Antibody Fv designs against a DUF1828 domain-containing protein

The target is a DUF1828 domain-containing protein from Marinospirillum sp.

Target sequence: MNCEDAGALLNLTCKPVTDGLVFLQSPLSLAFDGSGLGAYVQELGNERYRISDNANTLFAAQTFGMASNAKRADQLQQIARSCKVELSDHGELFTVCKAEELPWFLARFMDAMTRIGQACLPRSGQAI

Starting Fv, numbered sequentially along each chain: VH: QVQLVQSGAEVKKPGASVKVSCKASGYTFTDYGFSWVRQAPGQGLEWMGVIILNGIKFYAQKLQGRVTMTTDTSTSTAYMELRSLRSDDTAVYYCARNLFWSMDVWGQGTTVTVSS VL: DIQMTQSPSSLSASVGDRVTITCRASEDIDDYLSWYQQKPGKAPKLLIYAAYNLQTGVPSRFSGSGSGTDFTLTISSLQPEDFATYYCQQTYFLYTFGQGTKLEIK

Folding the sequences together gives this model.
Amino acid sequence: MNCEDAGALLNLTCKPVTDGLVFLQSPLSLAFDGSGLGAYVQELGNERYRISDNANTLFAAQTFGMASNAKRADQLQQIARSCKVELSDHGELFTVCKAEELPWFLARFMDAMTRIGQACLPRSGQAI
Amino acid sequence: QVQLVQSGAEVKKPGASVKVSCKASGYTFTDYGFSWVRQAPGQGLEWMGVIILNGIKFYAQKLQGRVTMTTDTSTSTAYMELRSLRSDDTAVYYCARNLFWSMDVWGQGTTVTVSS
Amino acid sequence: DIQMTQSPSSLSASVGDRVTITCRASEDIDDYLSWYQQKPGKAPKLLIYAAYNLQTGVPSRFSGSGSGTDFTLTISSLQPEDFATYYCQQTYFLYTFGQGTKLEIK
């Protein structure tokens, strides 16, 4: 996929990365650091695509001071599964879909990133 | 407690429009999306569309071009407008809150009757 | 479109019976299936999400199972208040409801 093929997917800004890989950026931001919400879309062949955050969601949360522990990992896995998104052992959020499913799965992926970002917000009295 | 309260019943003529409201309370409105589902008399449930957390919308293909779904965060209210009404649009219209893409809380329903 | 087919369309059973309702998807939806109960004149109520997770406040006599294309809702000991219509819904790609199963108490 290139940015000419991506078109106006969900009103996202398309940035080319390399052949078969683009970055789609939302005007929305992650709640804990204000960074742009975006996802990589990689062409896999056979009309399939891989959507990924390149581990940026959890990397940003860790830079912002989120504790990393087994309870937190289980919570984030539950959020990811609820959004039909996989979370790797290395903190990458990703999913694979068909070409016809791409807008729906991309929306679902953005929702997962937003919810994981919300779960990483400091609790009252703990963040400061 | 989480609650969705819908606007009252409506009677419309063919060709008119209807706008149903769904006021949310008991939770942070902007943390969830909304779906609209309708049910014709004696029939099953029919999904109409969804607004997800980041404002992205999907409509059922058969309703595309006739339906508009919006939210107003200042009033914690979701809206569904159906235009160019036909007699087969007679139904009960439900709003539902989406939690992880399941519809976990439903409004009481709004009866819309379309007759000449 | 992912089509959802429920069986049976209607069913009569006695209080205390074990009841099984099935739902088949036209393609693999993993475990992204929800079950709803609807009583006459009322809004649907979520019973089960992600194929087998019981929604808060739902009695433990309700259970769900399946993955891929074949799913079941089971009521282990039917109660008088379980007289209703039951719908499955896929949540994998867009939303599609099954046609419903009407459960009548003998």
């Amino acid at each position: 996929m290139n940015c000419e093929d991506a078109g106006a997917l969900l009103n996202l800004t398309c940035k080319p990365v390399t052949d078969g890989l683009v970055f789609l950026q939302s005007p929305l931001s992650l709640a804990f650091d204000g960074s742009g919400l975006g996802a990589y879309v990689q062409e896999l062949g056979n009309e399939r695509y891989r959507i990924s955050d390149n581990a940026n969601t959890l990397f940003a949360a860790q830079t912002f001071g989120m504790a990393s522990n087994a309870k937190r990992a289980d919570q984030l896995q539950q959020i990811a599964r609820s959004c039909k998104v996989e979370l790797s052992d290395h903190g990458e959020l990703f999913t694979v879909c068909k070409a016809e499913e791409l807008p729906w799965f991309l929306a679902r992926f953005m929702d997962a990133m937003t919810r994981i970002g919300q779960a990483c917000l400091p609790r009252s009295g703990q963040a400061i | 407690q989480v609650q969705l309260v819908q606007s009252g019943a409506e009677v419309k003529k063919p060709g008119a429009s209807v706008k149903v409201s769904c006021k949310a309370s008991g939770y942070t409105f902007t943390d969830y999306g909304f779906s609209w589902v309708r049910q014709a008399p004696g029939q099953g449930l029919e999904w109409m569309g969804v607004i997800i957390l980041n404002g992205i919308k999907f409509y059922a293909q058969k309703l595309q071009g006739r339906v508009t779904m919006t939210t107003d965060t200042s009033t914690s209210t979701a809206y569904m407008e159906l235009r160019s009404l036909r007699s087969d649009d007679t139904a009960v219209y439900y709003c539902a809150r989406n939690l992880f893409w399941s519809m976990d809380v439903w409004g009481q329903g709004t009866t819309v009757t379309v007759s000449s | 479109d992912i089509q959802m087919t429920q069986s049976p369309s209607s069913l009569s059973a006695s209080v205390g019976d074990r009841v099984t309702i099935t739902c088949r998807a036209s393609e693999d939806i993993d475990d992204y299936l929800s079950w709803y109960q609807q009583k006459p004149g009322k809004a649907p109520k979520l019973l089960i999400y992600a194929a087998y997770n019981l929604q808060t406040g739902v009695p433990s006599r309700f259970s769900g199972s399946g993955s891929g294309t074949d799913f079941t809702l089971t009521i282990s000991s039917l109660q008088p208040e379980d007289f209703a219509t039951y719908y499955c819904q896929q949540t994998y790609f867009l939303y599609t409801f099954g046609q419903g199963t009407k459960l009548e108490i003998k």

Every structure and binding outcome here comes from computation, and nothing has been measured.

Trial 1. We begin with two substitutions, heavy F58T and light Y32R. Heavy F58, in CDR-H2, rests against target P103, W104 and A107. Light Y32, in CDR-L1, lies against target K84 and R108 and hydrogen-bonds to the K84 backbone. By the model, this variant is much less likely to bind, so the starting design remains the current lead. No reliable pose emerges. Losing a ring and placing arginine among positive charges could each hurt, but we cannot separate them.

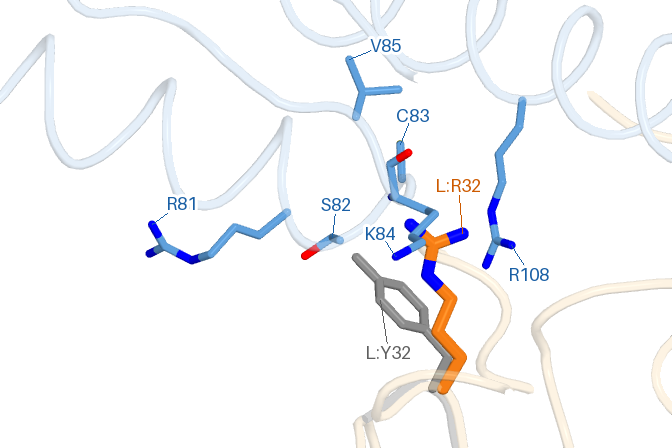
Light Y32R overlaid on the earlier pose near target K84 and R108, with the old side chain gray, the new one orange and target residues blue. The close-ups each come from a single predicted structure, whose polar contacts are dashed; the text follows the consensus of the predictions, so the two can differ.

Trial 2. Next comes heavy Y32D, in CDR-H1, where the tyrosine only grazes target R115. Binding becomes more likely in the model, and this design is now the current lead. The aspartate forms a salt bridge with R115, probably making better use of that helical arginine than a glancing ring does.

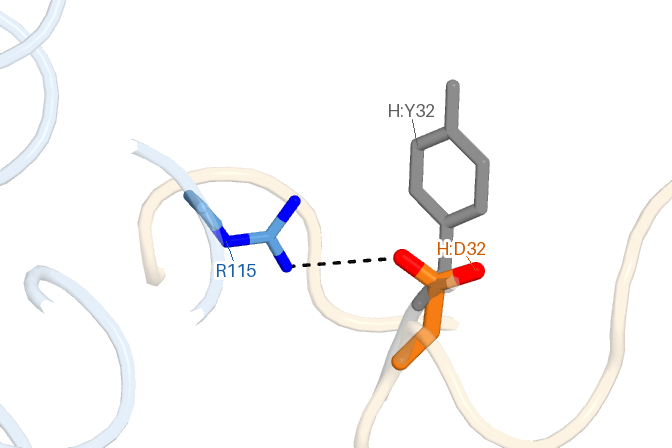
Heavy Y32D beside target R115.

Trial 3. Now we try light Y92W and light F93P, both in CDR-L3. Light Y92 touches target F105 and hydrogen-bonds through its backbone to target W104 and R108, while light F93 leans on target E101 and W104. The predicted chance of binding falls sharply, and we keep neither. The model cannot place this variant with confidence. Proline may distort a loop whose backbone does the bonding, or tryptophan may be too bulky.

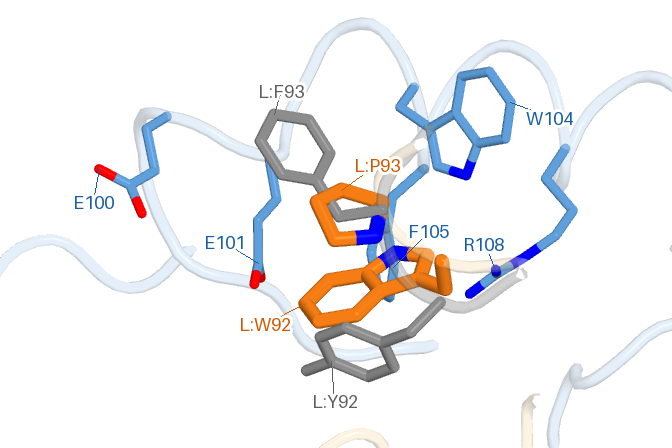
Light Y92W and F93P overlaid on the earlier pose near target E101, W104, F105 and R108.

Trial 4. Here heavy D32N accompanies heavy F58Y. The aspartate pairs with target R115, and the phenylalanine covers target P103, W104 and A107. The model finds this pair far less likely to bind than the current lead. Neutral asparagine gives up the salt bridge, and tyrosine keeps P103 and W104 but loses A107. Either loss could contribute.

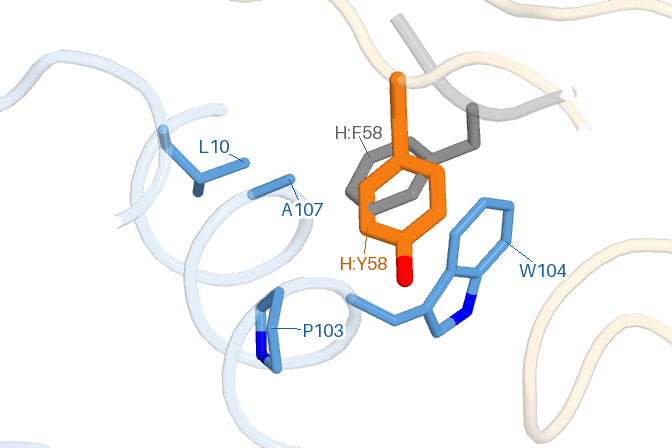
Heavy F58Y with target L10, P103, W104 and A107.

Trial 5. Take heavy N54R with light Y32H. Heavy N54, in CDR-H2, has no lasting target contact, whereas light Y32 engages target K84 and R108. The modelled likelihood of binding hardly moves, so the current lead stays. The arginine merely brushes target L28. Histidine keeps against K84 and trades the hydrogen bond to its backbone for one to R108, perhaps an even exchange.

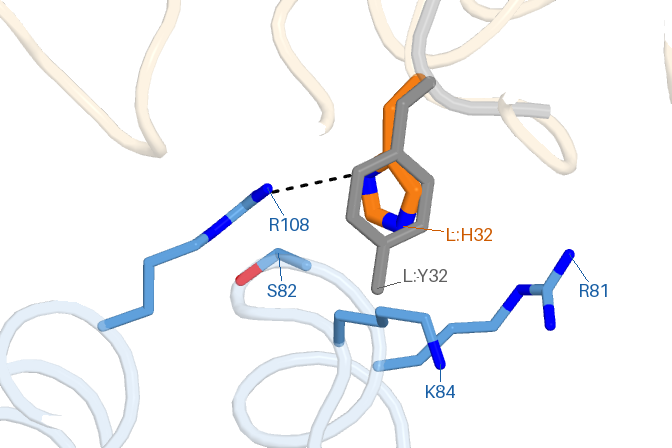
Light Y32H near target R81, K84 and R108.

Trial 6. We turn to heavy G55I and light T91Y. The CDR-H2 glycine makes no consistent contact, and the CDR-L3 threonine only skims target W104 and R108. This variant is more likely to bind, by the model, and both substitutions enter the current lead. Isoleucine settles against target loop residues P27 and L28, and neighboring heavy I56 regains target A107. Light Y91 hydrogen-bonds to target R108 through its backbone. Added hydrophobic burial is a plausible explanation, though neither substitution is tested alone.

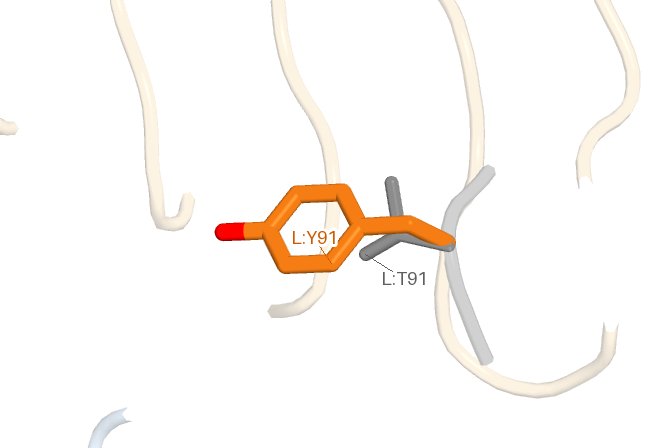
Light T91Y, with no target residue close enough to be drawn.

Trial 7. This time heavy F58Y comes with light D31K. Heavy F58 now touches target L10 as well as P103, W104 and A107. Light D31, in CDR-L1, forms a salt bridge with target R81. The model rates binding much less likely, and both are set aside. Tyrosine loses L10 and A107, while lysine finds no stable partner. Reversing the charge opposite an arginine probably adds to the cost of poorer packing.

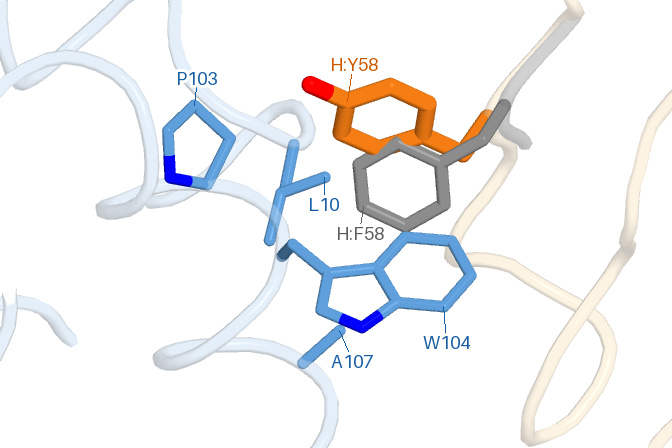
Heavy F58Y facing target L10, P103, W104 and A107.

Trial 8. Consider heavy L99H and light Y91N. Heavy L99, in CDR-H3, sits at the fringe of target R115, and light Y91 has its backbone bond to target R108. The predicted likelihood of binding rises, making this the current lead. Histidine remains marginal, but asparagine keeps the backbone bond and adds a side-chain hydrogen bond to R108. Meanwhile heavy W101 gains target C83, and light Y92 loses its bond to R108. A small polar group may suit this arginine, although the credit belongs to the pair.

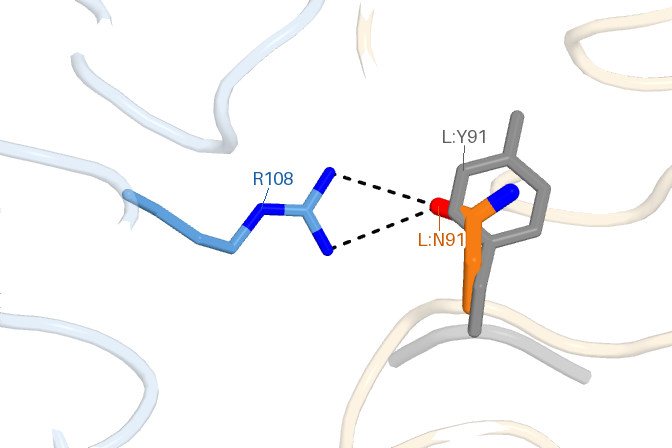
Light Y91N beside target R108.

Trial 9. Our next substitutions are heavy I52P and light Y92H. Heavy I52, in CDR-H2, has no persistent contact in the current lead. Light Y92 lies against target K84 and F105, with a backbone bond to target W104. The result is far less likely to bind, according to the model, and we drop it. Histidine gains a hydrogen bond to K84 but leaves F105. Proline makes no steady contact either, yet may reshape its loop, since heavy L53 loses target L28 and M110, and heavy I56 loses target L10.

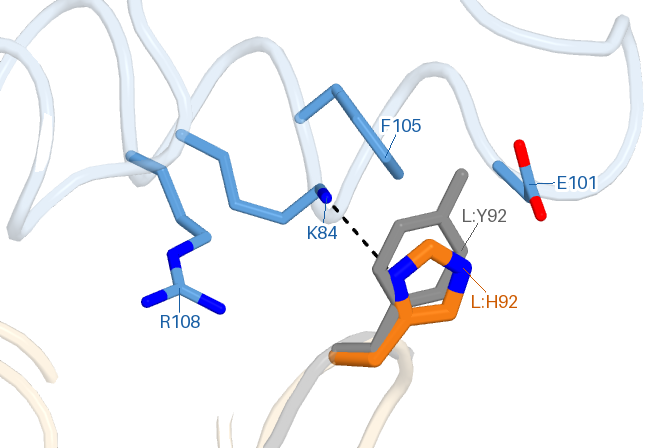
Light Y92H among target K84, E101, F105 and R108.

Trial 10. We pair light Y32L with light N91S. The tyrosine now hydrogen-bonds to the backbone of target R81 and touches target K84, while the asparagine holds target R108. By the model, binding is about as likely as before, and the current lead stands. Leucine keeps only the K84 contact. Serine bonds through its backbone to target W104 and R108, and light Y92 recovers its backbone bond to R108. These bonds may offset the lost side-chain ones.

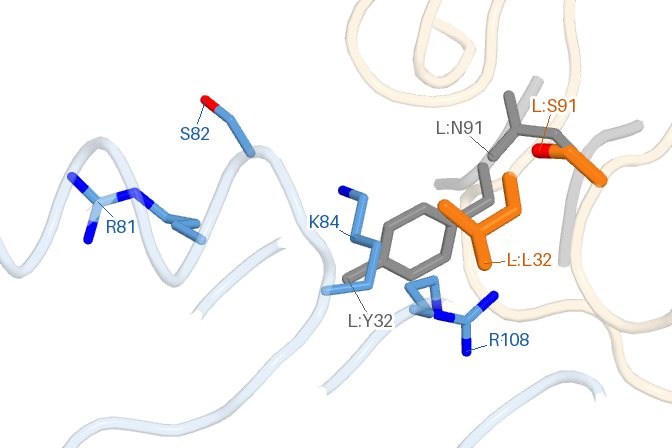
Light Y32L and N91S near target R81, S82, K84 and R108.

Trial 11. Now for heavy F100W, in CDR-H3, where phenylalanine fits against target I79, S82 and R115. The model judges the variant less likely to bind, so phenylalanine stays. Tryptophan keeps those partners and adds target C83. However, heavy W101 loses C83, heavy L53 loses target T114, and the salt bridge from light D31 to target R81 disappears. The larger ring seems to unsettle contacts elsewhere.

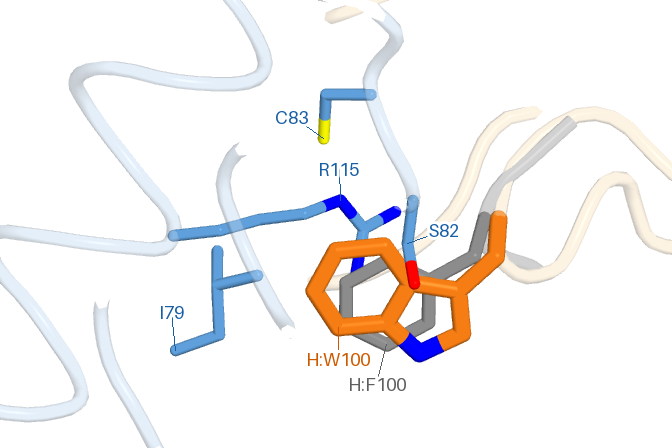
Heavy F100W with target I79, S82, C83 and R115.

Trial 12. Light F93Y adds a hydroxyl to the ring that touches target E101 and W104. The predicted chance of binding is essentially unchanged, and we keep the current lead. Tyrosine preserves both contacts and hydrogen-bonds to the backbone of target E100. That bond may do little more than replace one to water.

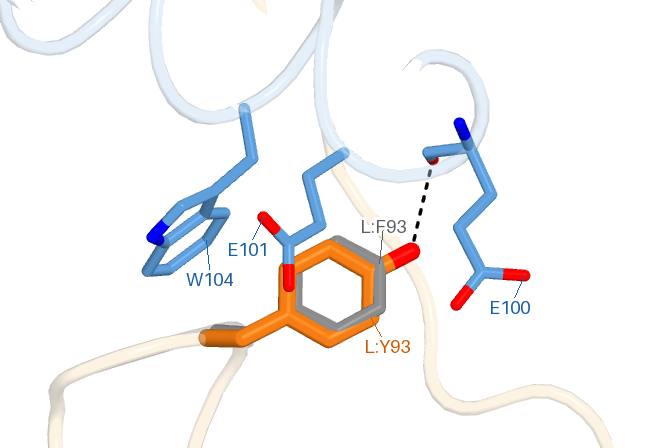
Light F93Y near target E100, E101 and W104.

Trial 13. Here is heavy F58Y by itself, changing the ring that covers target L10, P103, W104 and A107. In the model it is less likely to bind, and it is not carried forward. L10 and A107 again slip out of contact, and the bridge between light D31 and target R81 is lost. With this substitution isolated, we can infer that a hydroxyl fits poorly in this hydrophobic patch.

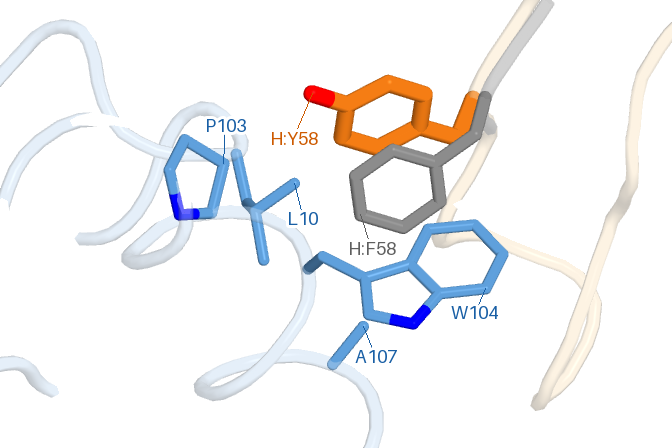
Heavy F58Y against target L10, P103, W104 and A107.

Trial 14. We combine heavy F58Y and heavy F100W. The first phenylalanine touches target L10, P103, W104 and A107, and the second touches target I79, S82 and R115. Modelled binding becomes much less likely, so the current lead holds. Tyrosine again loses L10 and A107, tryptophan gains no partner, and light D31 separates from target R81. The two individual penalties appear to accumulate.

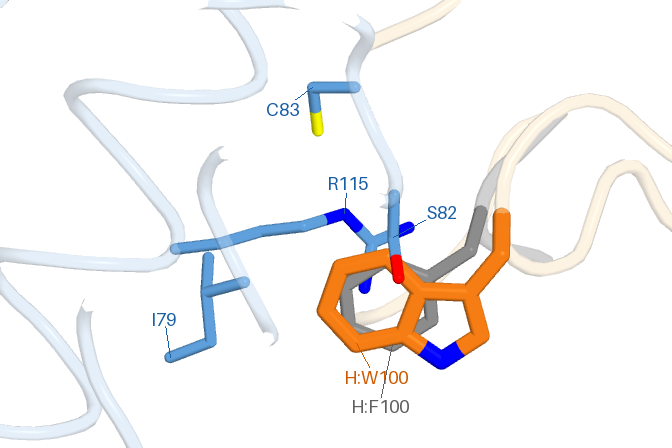
Heavy F100W among target I79, S82, C83 and R115.

Trial 15. Now take heavy L53G and heavy W101Y. The CDR-H2 leucine touches target L28, M110, D111 and T114. The CDR-H3 tryptophan spans target C83, W104, A107, R108 and D111, and hydrogen-bonds to D111. This design is less likely to bind, by the model, and we keep neither substitution. Glycine loses all of leucine's contacts, and heavy I55 leaves target P27. Tyrosine retains the hydrogen bond but no longer packs against A107 or D111. Reduced burial at either position could explain the decline.

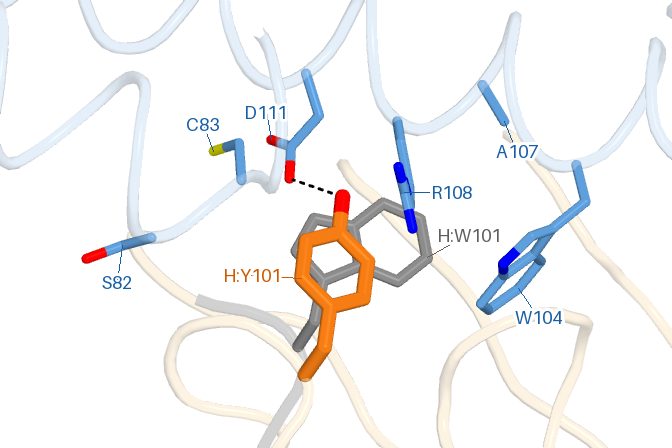
Heavy W101Y with target C83, W104, A107, R108 and D111.

The best design overall is the one from trial 8, carrying heavy Y32D, G55I and L99H and light T91N relative to the start. The model places it confidently and finds it much more likely to bind than the starting Fv.

Final sequence: VH: QVQLVQSGAEVKKPGASVKVSCKASGYTFTDDGFSWVRQAPGQGLEWMGVIILNIIKFYAQKLQGRVTMTTDTSTSTAYMELRSLRSDDTAVYYCARNHFWSMDVWGQGTTVTVSS VL: DIQMTQSPSSLSASVGDRVTITCRASEDIDDYLSWYQQKPGKAPKLLIYAAYNLQTGVPSRFSGSGSGTDFTLTISSLQPEDFATYYCQQNYFLYTFGQGTKLEIK

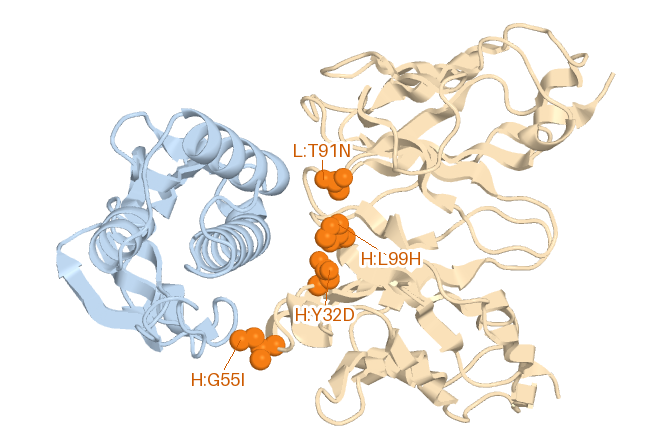
The whole final complex, with the target pale blue, the binder pale orange and side chains that differ from the start as orange spheres.

So what does this target want? The predictions favor hydrophobic cover for the helix running through target W104 and A107. Heavy V50, F58 and W101 and light F93, L94 and Y95 surround W104, and heavy W101 also hydrogen-bonds to target D111. Aliphatic side chains at heavy 53, 55 and 56 extend that cover toward target L10, P27, L28 and M110. Phenylalanine is preferred at heavy 58 and 100, and light Y92 supplies a ring for target F105.

Around this core, the predictions favor partners for arginines: aspartate at heavy 32 for target R115, aspartates at light 30 and 31 for target R81, and a small polar residue at light 91 for target R108. Light 93 accepts tyrosine, and light 32 accepts histidine or leucine in the pairs tried.

The clearest predicted liabilities are tyrosine at heavy 58 and tryptophan at heavy 100. With less certainty, because these changes come only in pairs, the predictions also argue against positive charge at light 31 or 32, proline at heavy 52 or light 93, and smaller side chains at heavy 53, 58 or 101.